Designing a minibinder for a YdeI/OmpD-associated protein

How can a small protein cover exposed oily side chains while accommodating the lysines and arginines around them? That is the chemical problem posed by this site on a YdeI/OmpD-associated family protein from Bacteroidota.

Target: MEELIIPEDLDEAFQHYAGSKEYFLGLSKSVKKMMLQWIVLAKRPDTRKKRIDEIAARAAEKDRPKQFQ

Starting binder: SSRIEAVLEFLIEAAKGGFNPEEFVEELVDELLEYNGVSPEEIRKYMKKMKKEVSRSGDPEAWMAWEEVEDEILDVLEEYEKRKKKKKQ

In silico complex, binder last:
């Protein structure tokens, strides 16, 4: 059984936002997989960074990017 | 698979998962058009391929998701093409 792998840049973003990793890990497996795929779909580094920052920053507020509401 | 195909597959899964596809479609299709060098013709080509695949799957949830996603994508393409016509040279 494959585990979800948190990429290093997302994990690093979680460390800048208190409580964000715990919130993300508490989401359903399907929602987490979709968020990770949303990151992977970004071809440009700027877009990837924006998606990562949004996931982590919103997770610290116990929230998700609006696309995942 | 191609980036276009990966985007279309993601959009179907998002709609099947109960998320409103409008937000994802606008974001992801605009990224293909504005930043990834993809043309509306290329997107339409992959949409035809995906429609056939979903039709053949026998999965009514995938078909319903595709119909919703397809409508949103076409709206984005038409708006983009309209803007390109206004830059006539």
């Amino acid at each position: 059984m494959e585990e979800l792998i948190i990429p290093e840049d997302l994990d690093e973003a979680f460390q800048h936002y208190a409580g964000s990793k715990e919130y993300f890990l508490g989401l359903s497996k399907s929602v987490k997989k979709m968020m990770l795929q949303w990151i992977v779909l970004a071809k440009r580094p700027d877009t990837r960074k924006k998606r990562i920052d949004e996931i982590a920053a919103r997770a610290a507020e116990k929230d998700r990017p609006k696309q995942f509401q | 698979s191609s980036r276009i195909e990966a985007v279309l597959e993601f959009l179907i899964e998002a709609a099947k998962g109960g998320f409103n596809p409008e937000e994802f479609v606008e974001e992801l299709v605009d990224e293909l058009l504005e930043y990834n060098g993809v043309s509306p013709e290329e997107i339409r080509k992959y949409m035809k391929k995906m429609k056939k695949e979903v039709s053949r799957s026998g999965d009514p949830e995938a078909w319903m998701a595709w119909e919703e996603v397809e409508d949103e994508i076409l709206d984005v393409l038409e708006e983009y093409e309209k803007r390109k016509k206004k830059k006539k040279q």

The binder meets the site with two helices and nearby loops. Its F10, F19 and F24 cover a patch including target M34, W38, L41 and F68, while its E23, E27 and E31 pair with positive charges. All structures and binding effects described here come from computer prediction, not from experiments.

Each mutant is built from and compared with the reference, the best design so far, initially the starting binder. Residues belong to the binder unless marked as the target's.

Problem: Are F19->W, L28->F and Y35->K together likely to harm binding?

Solution: Yes, likely harmful. In the loop, W19 adds contact with target V31 and a hydrogen bond to the target F68 backbone. F28 presses against target W38, but F24 loses that contact, suggesting that the new ring competes with an existing one.

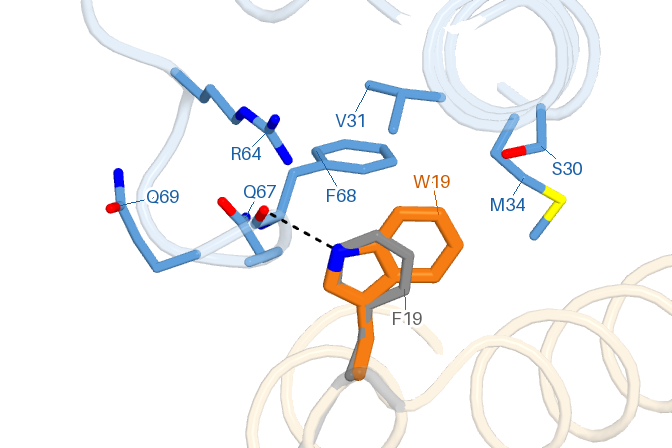
F19->W near target V31, M34 and F68, with the old side chain gray, the new one orange and target residues blue. Only one of the repeated predictions is pictured each time, with dashes for its possible hydrogen bonds; the text follows the consensus of the predictions, so the two can differ.

Problem: Rate R3->Y with A14->Y: helps, hurts, or neutral?

Solution: Hurts, by prediction. On the first helix, Y3 keeps the hydrogen bond to the target L41 backbone, and Y14 reaches target M34, Q67 and F68, where alanine only grazes the methionine. These added contacts do not explain the decline.

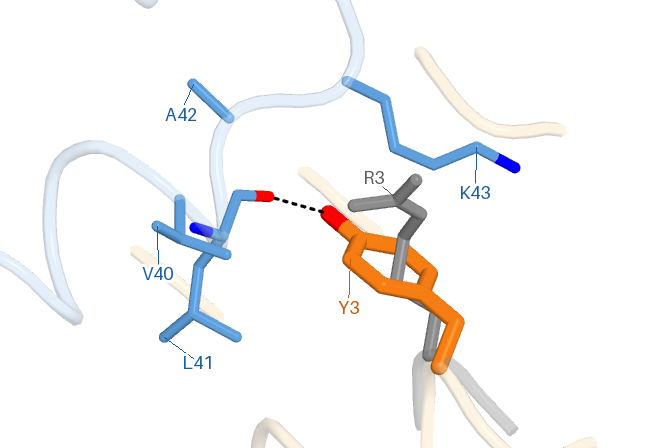
R3->Y beside target L41 and K43.

Problem: Does the E31->Y, N36->E mutant show enhanced predicted affinity over the reference?

Solution: No, diminished. Y31 trades a salt bridge with target R51 for packing and backbone hydrogen bonds around target R44, while position 36 stays against target K43. The charge pair may be worth more than its replacements.

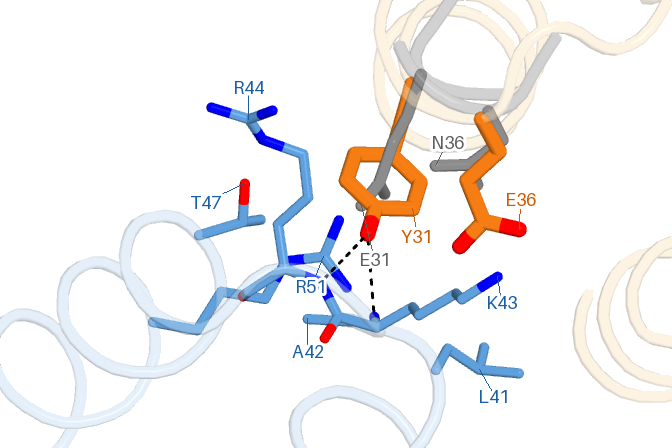
E31->Y and N36->E with target K43, R44, T47 and R51.

Problem: Are V7->A, E27->R and E31->K likely to harm binding?

Solution: Yes, likely very harmful. The model cannot place this binder reliably. In the reference, V7 brushes target L41 and both glutamates pair with target R51, so reversing their charges plausibly turns attraction into repulsion.

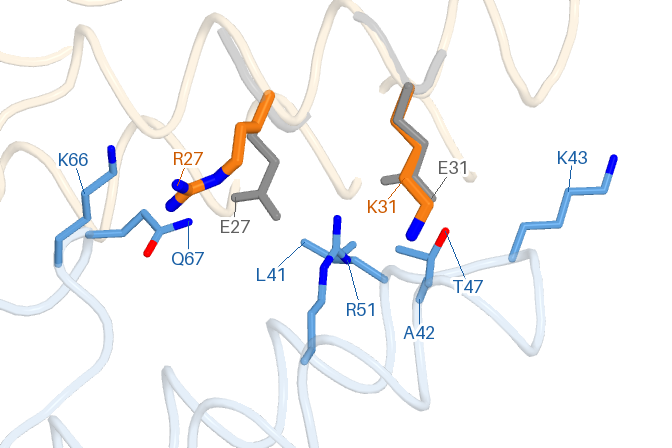
E27->R and E31->K, overlaid on the earlier pose, near target R51 and Q67.

Problem: Rate R3->H with F19->L: helps, hurts, or neutral?

Solution: Helps, in the model, and this mutant becomes the reference. H3 rests against target L41 and K43 without arginine's backbone hydrogen bond, and L19 retains contact with target M34 and F68. A smaller hydrophobic side chain seems sufficient in the loop, though neither edit can be credited alone.

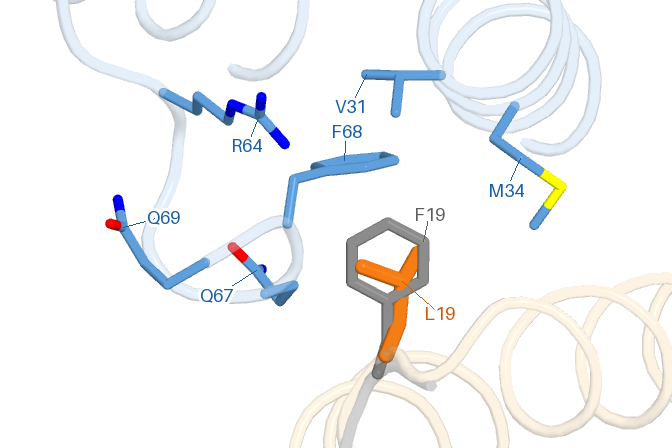
F19->L beside target M34 and F68.

Problem: Do L28->M and N36->E enhance predicted affinity?

Solution: No, it is comparable, and neither edit is kept. M28 settles against target W38 and L41, which leucine only skims, and E36 stays by target K43. Meanwhile E27 loses its hydrogen bond to target Q67, and E31 switches from target R51 to target R44. Gains and losses may cancel.

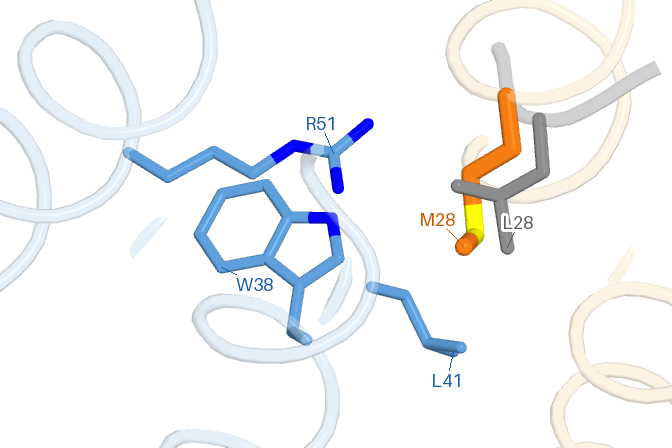
L28->M with target W38, L41 and R51.

Problem: Are A6->M and E27->L likely to harm binding?

Solution: Yes, likely very harmful. The binder shifts, and M6 finds no lasting partner. Leucine cannot reproduce E27's hydrogen bonds to target W38 and Q67 or its salt bridge with target R51, which probably help position the second helix.

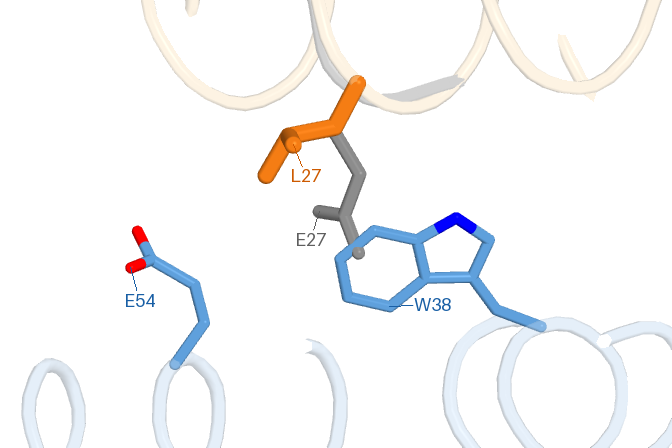
E27->L near target W38 and E54, with the old binder overlaid on the new pose.

Problem: Rate G17->M, L28->M and N36->E together: helps, hurts, or neutral?

Solution: Helps, by prediction, and all three enter the reference. Where glycine makes no steady contact, M17 lies across target S30, V31 and M34, and nearby N20 gains a backbone-to-backbone hydrogen bond with target Q67. Since the other two edits are neutral as a pair, G17->M appears to make the difference, perhaps by extending the covered surface.

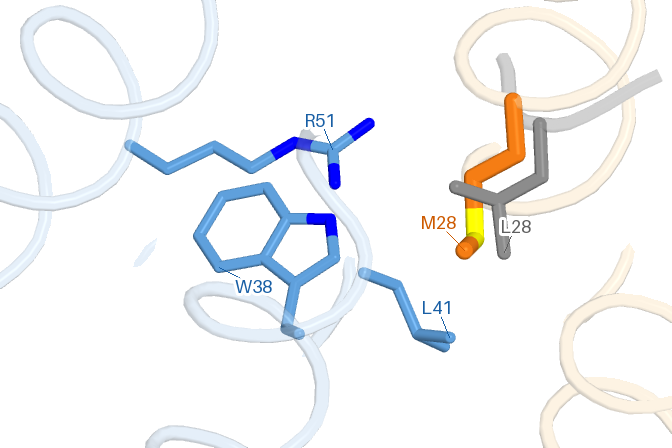
L28->M facing target W38, L41 and R51.

Problem: Does the F10->W, L19->V, E36->Y mutant show enhanced predicted affinity?

Solution: No, greatly diminished. W10 keeps phenylalanine's partners and adds target F68, which V19 also touches, while Y36 bonds to the backbone of target K43 and R44. However, N20 and E23 lose contact with target Q67. The bulkier central ring or shorter loop side chain may unsettle that edge.

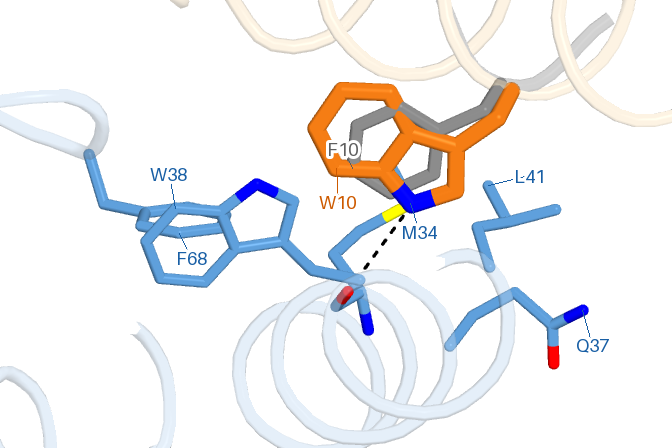
F10->W among target M34, Q37, W38, L41 and F68.

Problem: Are L19->K, E27->D and E31->R likely to harm binding?

Solution: Yes, likely very harmful. K19 gives up hydrophobic target F68. The shorter D27 keeps its hydrogen bond and salt bridge but no longer lies against target W38. R31 loses the salt bridge with target R44 and brings positive charge near target K50 and R51. Each could contribute.

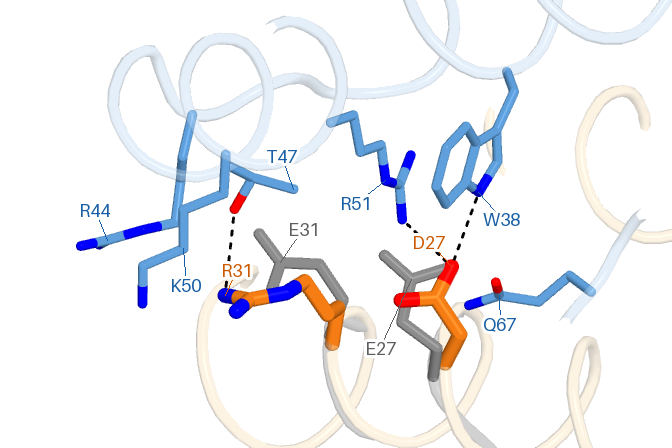
E31->R and E27->D with target W38, R44, K50 and R51.

Problem: Rate F24->N with E27->F: helps, hurts, or neutral?

Solution: Hurts badly, in the model. The small, polar N24 loses target W38 and F68, while F27 forfeits glutamate's links to target W38 and R51 and finds no stable substitute. Ring and polar group apparently cannot trade places on this helix.

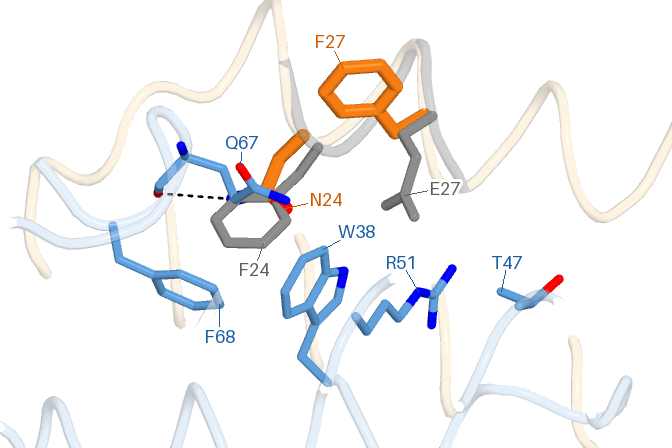
F24->N and E27->F near target W38, R51, Q67 and F68.

Problem: Do H3->W, E23->R and E36->Q enhance predicted affinity?

Solution: No, it is diminished. W3 gains a hydrogen bond to the target L41 backbone, and Q36 remains against target K43. But R23 replaces a salt bridge to target K66 with a like charge, and that repulsion may explain why N20 lets go of target Q67.

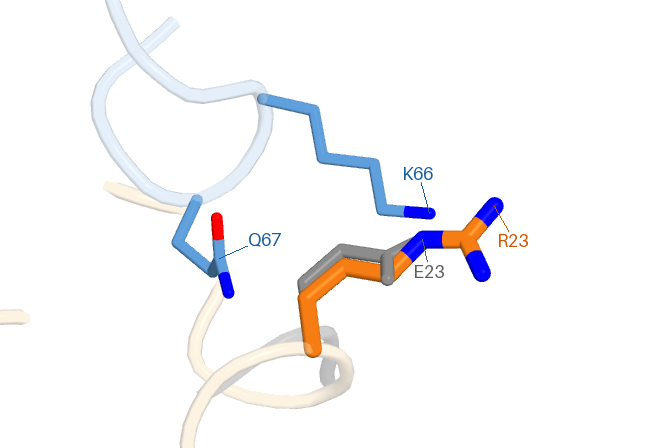
E23->R beside target K66 and Q67.

Problem: Are F24->R and Y35->L likely to harm binding?

Solution: Yes, likely very harmful. L35 keeps contact with target R44 and adds target K43. R24 bonds to the target Q67 backbone but abandons target W38 and F68, again suggesting that these rings need a hydrophobic partner here.

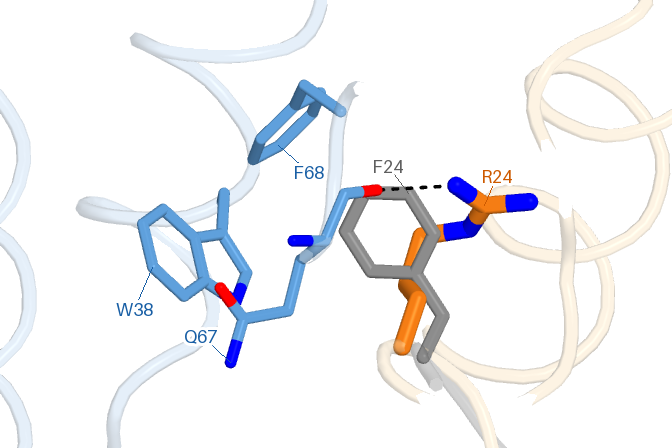
F24->R with target W38, Q67 and F68.

Problem: Rate M17->K with Y35->R: helps, hurts, or neutral?

Solution: Neutral, by prediction, so the reference stands. K17 still touches target M34 and hydrogen-bonds to target S30, its long carbon chain perhaps standing in for methionine. R35 gains a salt bridge with target D46 but sits near the positive target R44, which loses its pairing with binder E31.

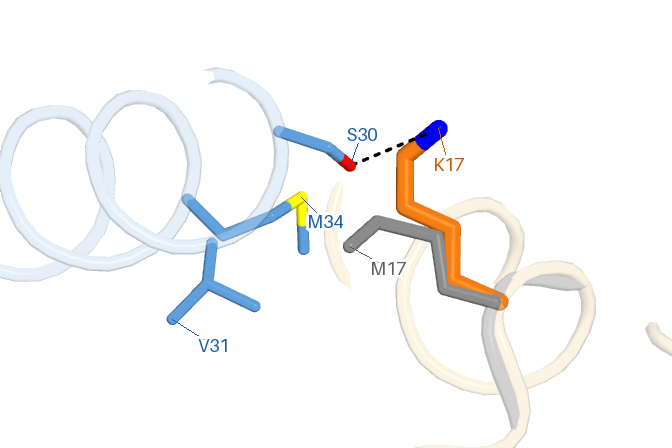
M17->K beside target S30, V31 and M34.

Problem: Does the A14->Y, E27->Q mutant show enhanced predicted affinity?

Solution: No, greatly diminished. Q27 hydrogen-bonds to target W38 and Q67 but has no charge to pair with target R51. Y14 bonds to the target Q67 backbone as N20 loses its own bond there. The missing charge is a likely cause, although Y14 also appears in an earlier losing mutant.

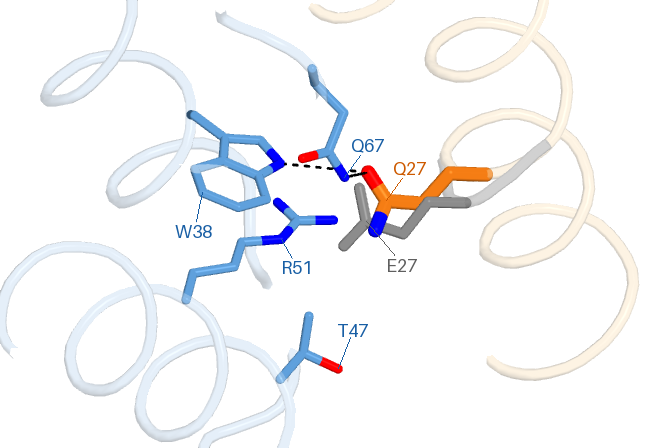
E27->Q with target W38, R51 and Q67.

Problem: Are E23->A and D30->T likely to harm binding?

Solution: No, likely beneficial, and both are kept. A23 still touches target K66 and Q67 despite losing the salt bridge, and N20 gains a hydrogen bond to the target K66 backbone. Position 30 has no steady contact before or after. The small alanine may let the loop settle, though an indirect effect of T30 remains possible.

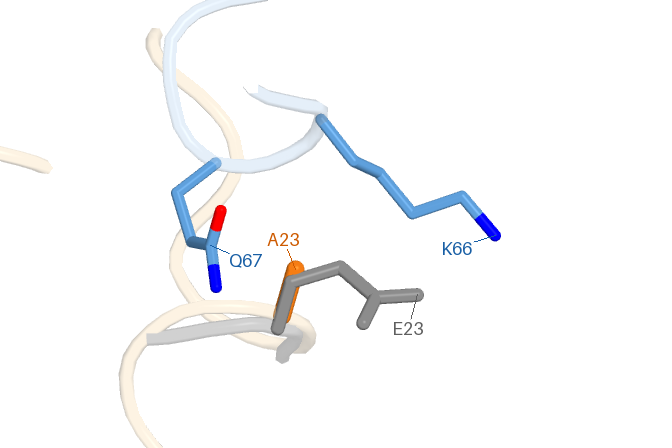
E23->A beside target K66 and Q67.

The best design overall carries R3->H, G17->M, F19->L, E23->A, L28->M, D30->T and N36->E. It is predicted to bind far better than the start, with a confidently modelled interface.

Final binder: SSHIEAVLEFLIEAAKMGLNPEAFVEEMVTELLEYEGVSPEEIRKYMKKMKKEVSRSGDPEAWMAWEEVEDEILDVLEEYEKRKKKKKQ

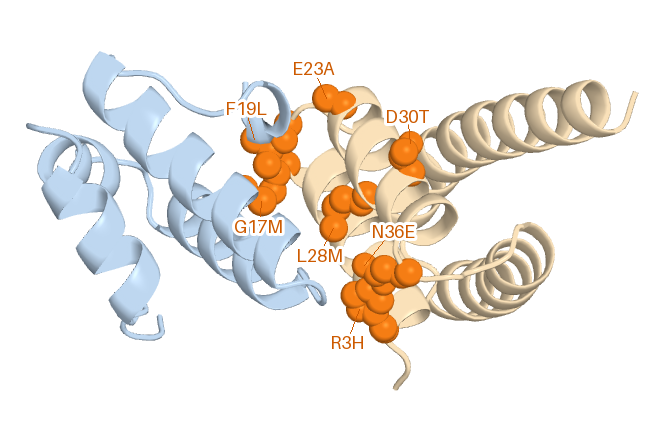
The final complex, with the target pale blue, the binder pale orange and side chains that differ from the start as orange spheres.

What does this target want? The predictions favor a hydrophobic center, with F10 and F24 covering target M34, W38, L41 and F68, supported by L19 and M28, and a long side chain at 17 reaching target M34. Beside it they favor glutamate at 27, which has both the reach for target W38 and the charge for target R51, and another at 31 near target R44. A small residue at 23 suits the edge where N20 bonds to the target backbone, while positions 35 and 36 tolerate some variety.

Although the edits come in groups, the predictions consistently disfavor replacing E27, making position 24 polar, and placing positive charges opposite target R51 or K66. They also argue against adding larger aromatic rings merely to touch more of the target.